A tryptophan on a helix, flanked by nonpolar side chains and neighboring loops, was the most distinctive residue of the binding site. The target was a Microvirga protein containing an RNA polymerase alpha subunit C-terminal domain, and the binder was an antibody Fv.

Target sequence: MPNHYQERWEGPIGGLRLPFAAWKCLQDEGIKTIDQLKAKADRLEKFVGIGPRLAHIIRQELARMEAAERQTSDEA

Starting Fv: VH: EVQLVESGGGLVQPGRSLKLSCLASGSTFSSRSMKWIRQAPGKGLEWVASINRYGGNTYYADTVKGRFTISRDNARNTLYLQMTSLRSEDTALYYCAASSAKQIFENFKFWGPGTVVTVSS VL: EIVLTQSPTTMAASPGEKVTLNCLASSSVPFMTWYQQKSGASPKLWIYGTSDLASGVPNRFSGSGSGTSYSLAISSMEAEDVATYYCLHLDSSNHLTFGAGTKLELK

Here is the predicted structure of the unmutated complex.
């Protein structure tokens, strides 16, 4: 159980590296797309199982993914 | 939707090299994680290699690490697999597969028909 | 490295029968993905996120499970369901692992 918060799983689309608990919570809440996740990013703590620490991690990974996408767009 | 077509397979002797290509048509190749999966005759599916949409992060199965190199050319909508030091156990149908661009839980949804690699004396 | 053990290796079912295919992971995973492969064809994404059906998958299919134990079920077998089904997992080192597959046949 403790190891699930330390390890990051990159997920199917890549670039979104979240702990086991975060992946499980996103699945349980029916959050299926990046757009849905971005839309709920300010309110993640309202979901069961998402405390301030998991919410912070999710927001950090979304920011990292968007920064990487912007860099690729600018180069193309 | 994206359509994928692999090419470059063939019959080669052990120890030789071969480069596979996968041409993508349709939507946004540059926004998708890409994978190579293989299937030996009469056997199950085996993941070979993955590359993220930017080309910066690559991942390899232990059975091919050091011998195979995955790469992509987003300007040409093409994925590559450079195979070196080929062995008989690399004999398989090689599939190219693409992730969803937006669906968080969808693994590789789009598959090509595959290209056959036979490694034999 | 996580190992996925699918059972049974082969299974036969008559039309209308309920079918359950199992996938056991060697350690806990957060979700499971399933592929269907018909003879001579490319695999198709069938179930993702444990329980979500891919586009075009009939509602007689369902996915379930948690932790180490996951299942694909067919509520009523049809001839078109004859295929090999593979489960798939992505681990924290970004290695992907397929199970060995379950071959589903018509009895």
């Amino acid at each position: 159980m403790p190891n699930h918060y330390q390890e990051r799983w990159e997920g199917p689309i890549g670039g979104l590296r979240l702990p086991f608990a975060a992946w499980k919570c996103l699945q349980d809440e029916g959050i299926k797309t990046i757009d849905q996740l971005k839309a709920k990013a300010d309110r993640l703590e309202k979901f069961v199982g998402i405390g301030p620490r998991l919410a912070h991690i999710i927001r950090q990974e979304l920011a990292r993914m968007e920064a990487a996408e912007r860099q690729t767009s600018d180069e193309a | 939707e994206v359509q994928l077509v692999e090419s470059g397979g063939g019959l080669v002797q052990p120890g030789r090299s071969l480069k596979l290509s996968c041409l993508a048509s349709g939507s946004t190749f540059s926004s998708r994680s890409m994978k190579w999966i293989r299937q030996a005759p009469g056997k199950g599916l085996e993941w070979v290699a993955s590359i993220n949409r930017y080309g910066g992060n690559t991942y390899y199965a232990d059975t091919v690490k050091g011998r195979f190199t995955i790469s992509r050319d987003n300007a040409r909508n093409t994925l590559y697999l450079q195979m070196t030091s080929l062995r008989s156990e690399d004999t398989a149908l090689y599939y190219c597969a693409a992730s969803s661009a937006k669906q968080i839980f969808e693994n590789f949804k789009f598959w090509g028909p595959g290209t056959v690699v036979t490694v034999s004396s | 490295e996580i190992v996925l053990t699918q059972s049974p290796t082969t299974m036969a079912a008559s039309p209308g029968e309920k079918v359950t295919l199992n996938c056991l992971a060697s350690s806990s995973v957060p979700f499971m993905t399933w592929y269907q492969q018909k003879s001579g064809a490319s695999p198709k994404l069938w179930i993702y996120g444990t329980s979500d059906l891919a586009s075009g998958v009939p509602n007689r299919f369902s996915g379930s499970g948690s932790g180490t134990s996951y299942s694909l079920a067919i509520s009523s077998m049809e001839a078109e369901d004859v295929a090999t089904y593979y489960c798939l997992h992505l681990d924290s080192s970004n290695h992907l692992t397929f199970g060995a597959g379950t071959k589903l046949e018509l009895k």

All structures and outcomes came from computational prediction, and none was measured in an assay. Numbering runs sequentially along each chain; binder residues are labelled VH or VL, and the rest belong to the target.

In the starting model, that tryptophan, W23, contacted VH I104 and F105 in CDR-H3 and VL P30 and F31 in CDR-L1. CDR-L3 lay along the target loop from E7 to G11, while VH R53 and VL D52 formed salt bridges with target E69 and K32, respectively. Each design was compared with the parent sequence, the best one up to that point.

## Design 1

When VH Q103E was introduced, the predicted complex was weaker. Both glutamine and glutamate at this CDR-H3 position only grazed target I13, K32 and T33, so the new charge found no salt bridge. VH S99 gained a hydrogen bond to the target P12 backbone and VH I104 reached I31, while VL F31 lost P12. These shifts did not clearly explain the decline, and the parent was kept.

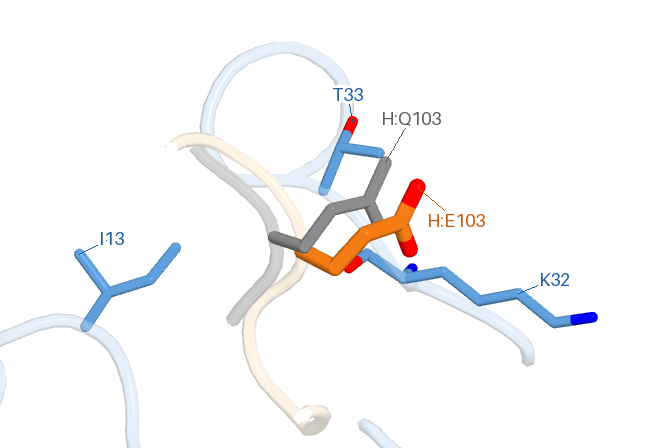
VH Q103E beside target I13, K32 and T33, with the old side chain gray, the new one orange and target residues blue, as in all close-ups. These views use one predicted model apiece and draw its polar contacts as dashes; the discussion ignores those that don't recur across predictions.

## Design 2

VH Y54N + VH S100V greatly weakened predicted binding. In the parent, VH Y54 in CDR-H2 rested against helical target A68, and VH S100 in CDR-H3 lightly brushed I13. The variant could not be placed reliably on the target. Removing the aromatic ring or crowding CDR-H3 with a branched valine could each have been responsible.

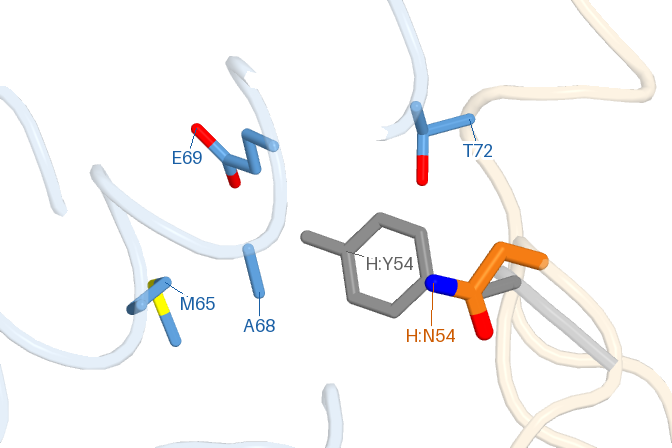
VH Y54N near target M65, A68, E69 and T72, with the variant overlaid on the parent's pose.

## Design 3

The computed outcome of VH E106G was a strongly destabilized complex. The glutamate had made only marginal contact with target P12 and I13, yet the glycine variant had no dependable binding mode. Glycine may have loosened the CDR-H3 segment that presented VH I104 and F105 to target W23.

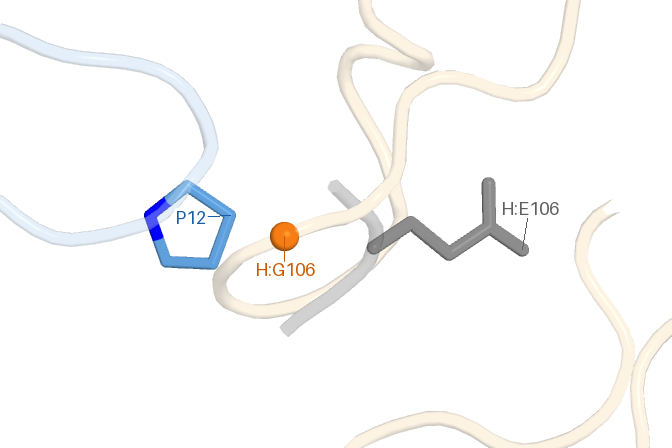
VH E106G near target P12, with the variant superimposed on the parent's pose.

## Design 4

Our model estimated that VH N107F + VL L96F boosted binding. The asparagine in CDR-H3 had contacted target P12, whereas phenylalanine covered both G11 and P12, a flat stretch of loop plausibly suited to an aromatic ring. VL 96 in CDR-L3 made no persistent target contact with either side chain.

VH S99 gained packing and a hydrogen bond at target P12, and VH I104 exchanged L37 for I31. VL P30 lost W9, and VL F31 lost P12. Neither mutation was tested alone, and both entered the parent sequence.

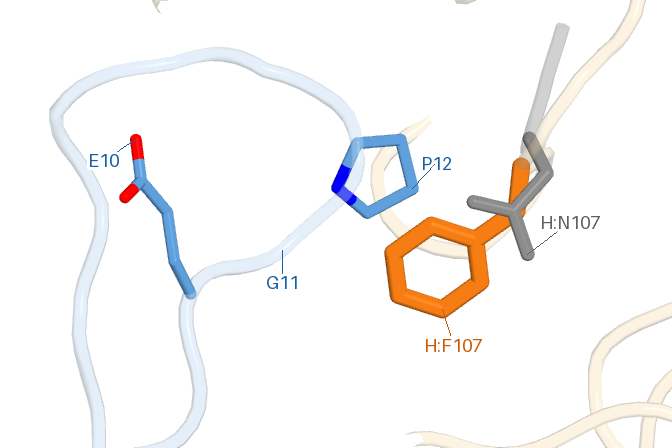
VH N107F beside target E10, G11 and P12.

## Design 5

In the VH A101G + VL D52Y variant, predicted recognition of the target was much poorer, and the model settled on no trustworthy arrangement. VL D52 in CDR-L2 had formed a salt bridge with target K32, which neutral tyrosine could not reproduce. VH A101 had only skimmed I13, although glycine there might have made CDR-H3 more flexible.

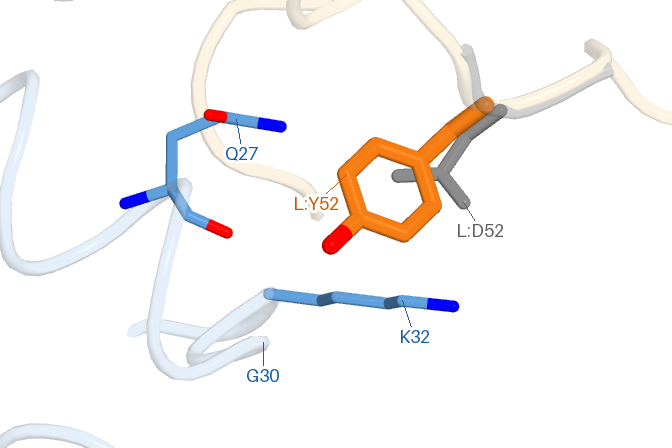
VL D52Y near target Q27, G30 and K32, with the variant overlaid on the parent's pose.

## Design 6

With VL S92T + VL N94K, the modelled complex was far weaker and its geometry uncertain. In the parent's CDR-L3, VL S92 sat against target E7 and W9, and VL N94 hydrogen-bonded to the backbone of R8 and E10. Despite the nearby glutamates, a long lysine may have been a poor substitute for a short amide, and threonine added bulk close to the target.

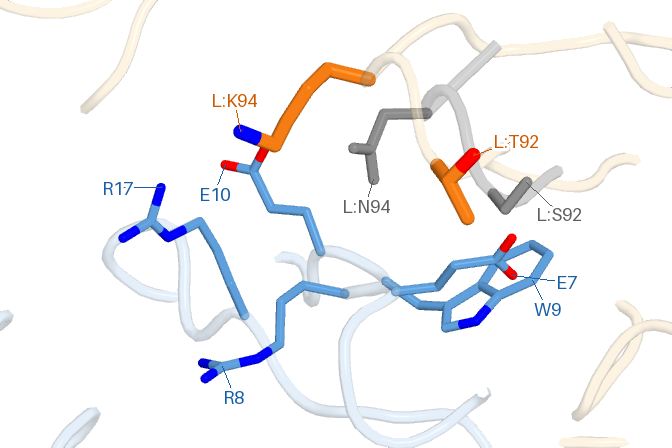
VL S92T + VL N94K beside target E7, R8, W9, E10 and R17.

## Design 7

VH Y54R + VL L90F sharply weakened predicted binding. In this parent, VH Y54 lay against target A68 and T72 and hydrogen-bonded to the E69 backbone; arginine kept only a slight contact with A68. In CDR-L3, VL F90 still touched target W9, but the backbone hydrogen bonds to W9 from VL 90 and VL D91 disappeared. Added packing elsewhere, on target I13 and W9, evidently did not compensate, and VH I104 also lost I31.

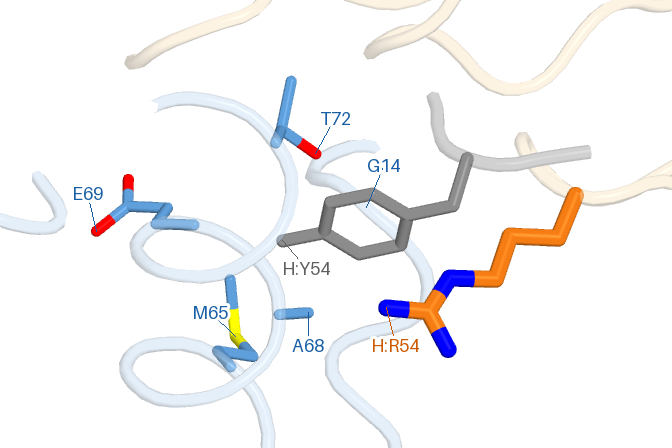
VH Y54R near target G14, M65, A68, E69 and T72.

## Design 8

The predicted effect of VL V29D + VL L90V was a marked destabilization, with no reliable placement of the Fv. VL V29 had scarcely contacted target F20, but a charge there could have disturbed the fold of CDR-L1. Valine at VL 90 branches next to the backbone and may have spoiled the hydrogen bond and packing that leucine made with target W9.

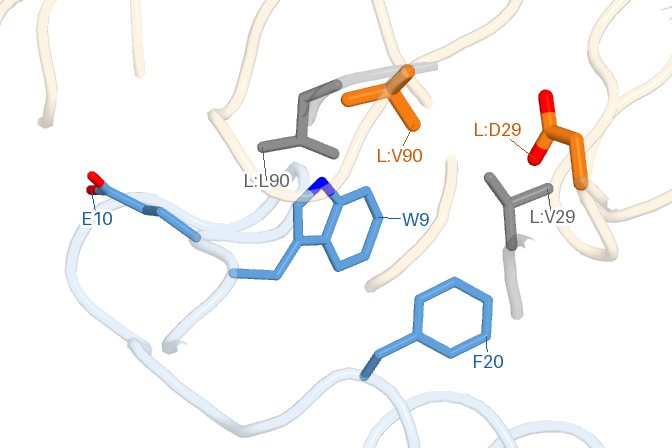
VL V29D + VL L90V near target W9, E10 and F20.

## Design 9

Our model estimated that VL S51Y + VL L90F greatly diminished binding. Tyrosine in CDR-L2 turned a glancing contact with target Q27 into real packing. As in design 7, however, VL F90 stayed against target W9 while VL 90 and VL D91 lost their backbone hydrogen bonds to it. The repetition suggested that the larger ring displaced CDR-L3, though VL L90F was never tested alone.

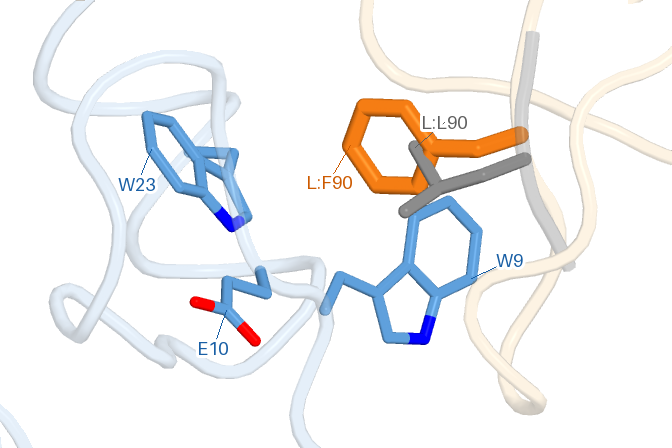
VL L90F beside target W9, E10 and W23.

## Design 10

In the VH Q103L + VH F107P variant, computed recognition was far poorer, and no credible complex emerged. Proline removed the ring that had covered target G11 and P12 and probably constrained the CDR-H3 backbone. Leucine replaced a polar residue that had been only loosely in touch with target P12, I13, K32 and T33. Their separate effects were unresolved.

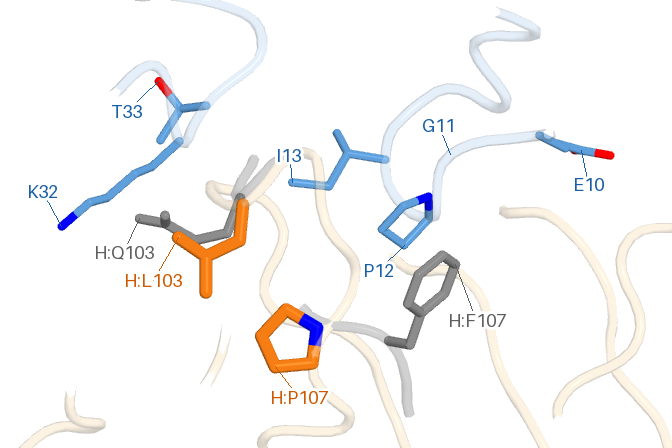
VH Q103L + VH F107P near target E10, G11, P12, I13, K32 and T33.

## Design 11

When VH F107L + VL D91H was introduced, the predicted complex was much weaker. Leucine kept target P12 but no longer covered G11. In CDR-L3, the backbone hydrogen bond from VL D91 to target W9 gave way to a faint contact from histidine. VL P30 regained W9, but both it and VL F31 lost target W23, suggesting that the disturbance spread to the nonpolar center of the site.

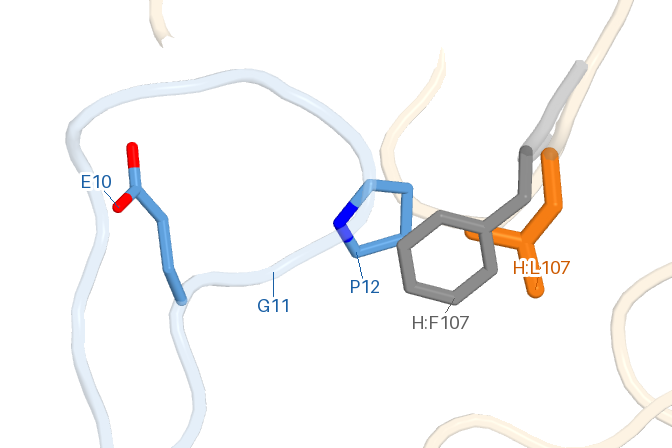
VH F107L beside target E10, G11 and P12.

## Design 12

VL S28P weakened predicted binding. The serine in CDR-L1 had rested against target F20, whereas proline hardly reached it. Although proline is less polar, its rigid backbone may have held the loop away from the aromatic ring.

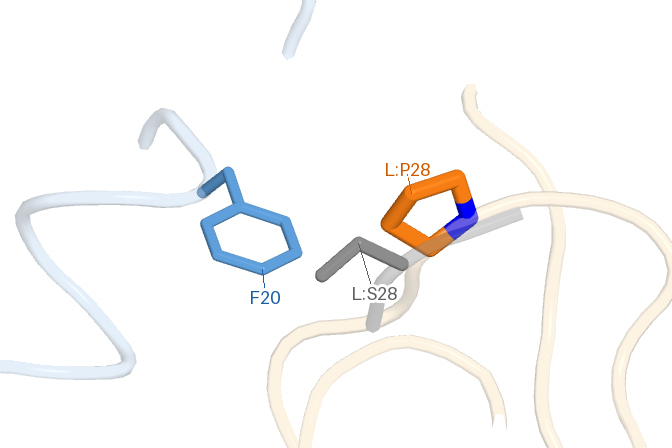
VL S28P beside target F20.

## Design 13

The modelled outcome of VH K102G + VL V29I was a severely destabilized complex with no well-defined orientation. VH K102 in CDR-H3 had formed a main-chain hydrogen bond with target I34. Glycine can make that bond in principle, but may have left the loop too mobile to hold it. VL V29 had only grazed target F20, and an effect of the larger isoleucine could not be excluded.

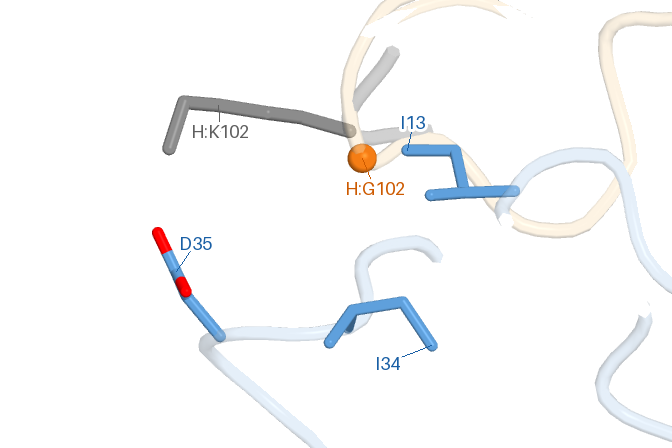
VH K102G near target I13, I34 and D35.

## Design 14

Our model estimated that VH S99D boosted binding. Aspartate at this CDR-H3 position still lay against target P12 but lacked serine's hydrogen bond to its backbone, and VL N94 gained packing on target E10. The contacts did not readily explain the gain, although they showed that the serine bond was dispensable. The mutation joined the parent sequence.

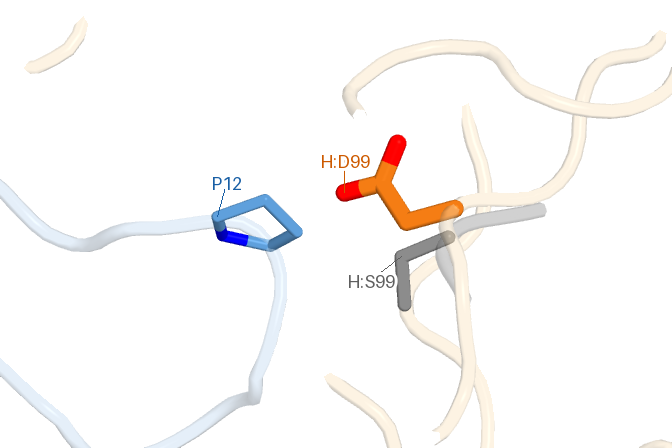
VH S99D beside target P12.

## Design 15

In the VH G55E + VH K102G variant, predicted recognition was much poorer. VH 55 in CDR-H2 had no lasting target contact before or after. In this parent, VH K102 made both the main-chain bond to target I34 and a salt bridge with D35, and glycine lost both. VH N52 gained a hydrogen bond to target E10 and VH Y54 reached G14, while VL N94 lost its E10 packing. Together with design 13, this implicated VH K102G without isolating it.

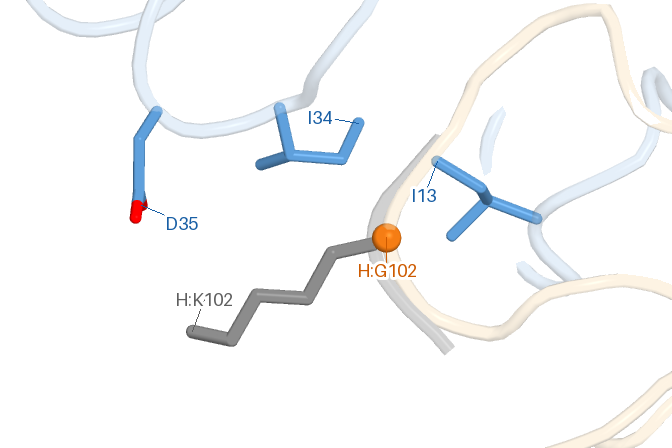
VH K102G near target I13, I34 and D35.

## Design 16

With VH R32Y + VH Q103E, the predicted complex was tighter, and both mutations were retained. VH 32 in CDR-H1 made no steady contact with either side chain, and VH 103 remained peripheral to target P12, I13, K32 and T33. New hydrogen bonds appeared from VH S33 to the target G14 backbone and from VH N52 and N57 to E10, while VL N94 lost its E10 packing.

The effect was therefore probably indirect. Because VH Q103E alone had been unfavorable in design 1, the gain may have come from VH R32Y or depended on the altered parent.

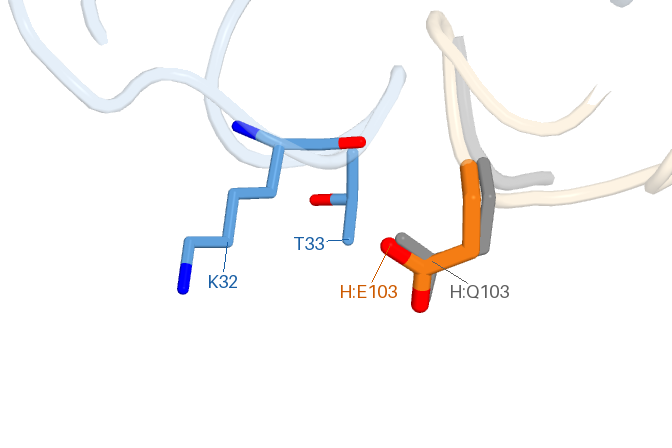
VH Q103E near target K32 and T33.

## Overall best design and site preferences

Design 16 was the best overall, with a confidently modelled interface and far better predicted binding than the starting Fv. It carried VH R32Y + VH S99D + VH Q103E + VH N107F + VL L96F.

Final Fv: VH: EVQLVESGGGLVQPGRSLKLSCLASGSTFSSYSMKWIRQAPGKGLEWVASINRYGGNTYYADTVKGRFTISRDNARNTLYLQMTSLRSEDTALYYCAADSAKEIFEFFKFWGPGTVVTVSS VL: EIVLTQSPTTMAASPGEKVTLNCLASSSVPFMTWYQQKSGASPKLWIYGTSDLASGVPNRFSGSGSGTSYSLAISSMEAEDVATYYCLHLDSSNHFTFGAGTKLELK

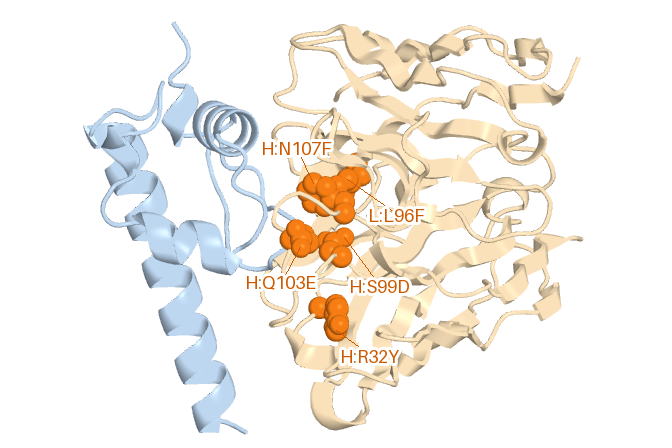
The final complex, with the target pale blue, the binder pale orange and side chains that differ from the start as orange spheres.

The predictions favored a nonpolar core around target W23, supplied by VH I104 and F105 and VL P30 and F31, although these residues were never mutated. They also favored aromatic rings at VH 107, over target G11 and P12, and at VH 54, against the A68 to T72 helix. Along the target's E7 to E10 loop, the preferred CDR-L3 kept VL L90, D91, S92 and N94, combining modest side chains with backbone hydrogen bonds.

At the rim, the favored designs offered hydrogen-bonding groups to target E10 from VH N52, N57 and Y59, paired VH R53 with E69 and VL D52 with K32, and kept VH K102 against I34. Aspartate was preferred to serine at VH 99, while glutamate at VH 103 appeared to depend on context.

The predictions disfavored glycine at VH 101, 102 or 106, proline at VL 28 or VH 107, replacement of VL L90, and loss of the aromatic rings or the VL D52 charge. Apart from VH E106G and VL S28P, these cautions rested on paired mutations and remain inferences.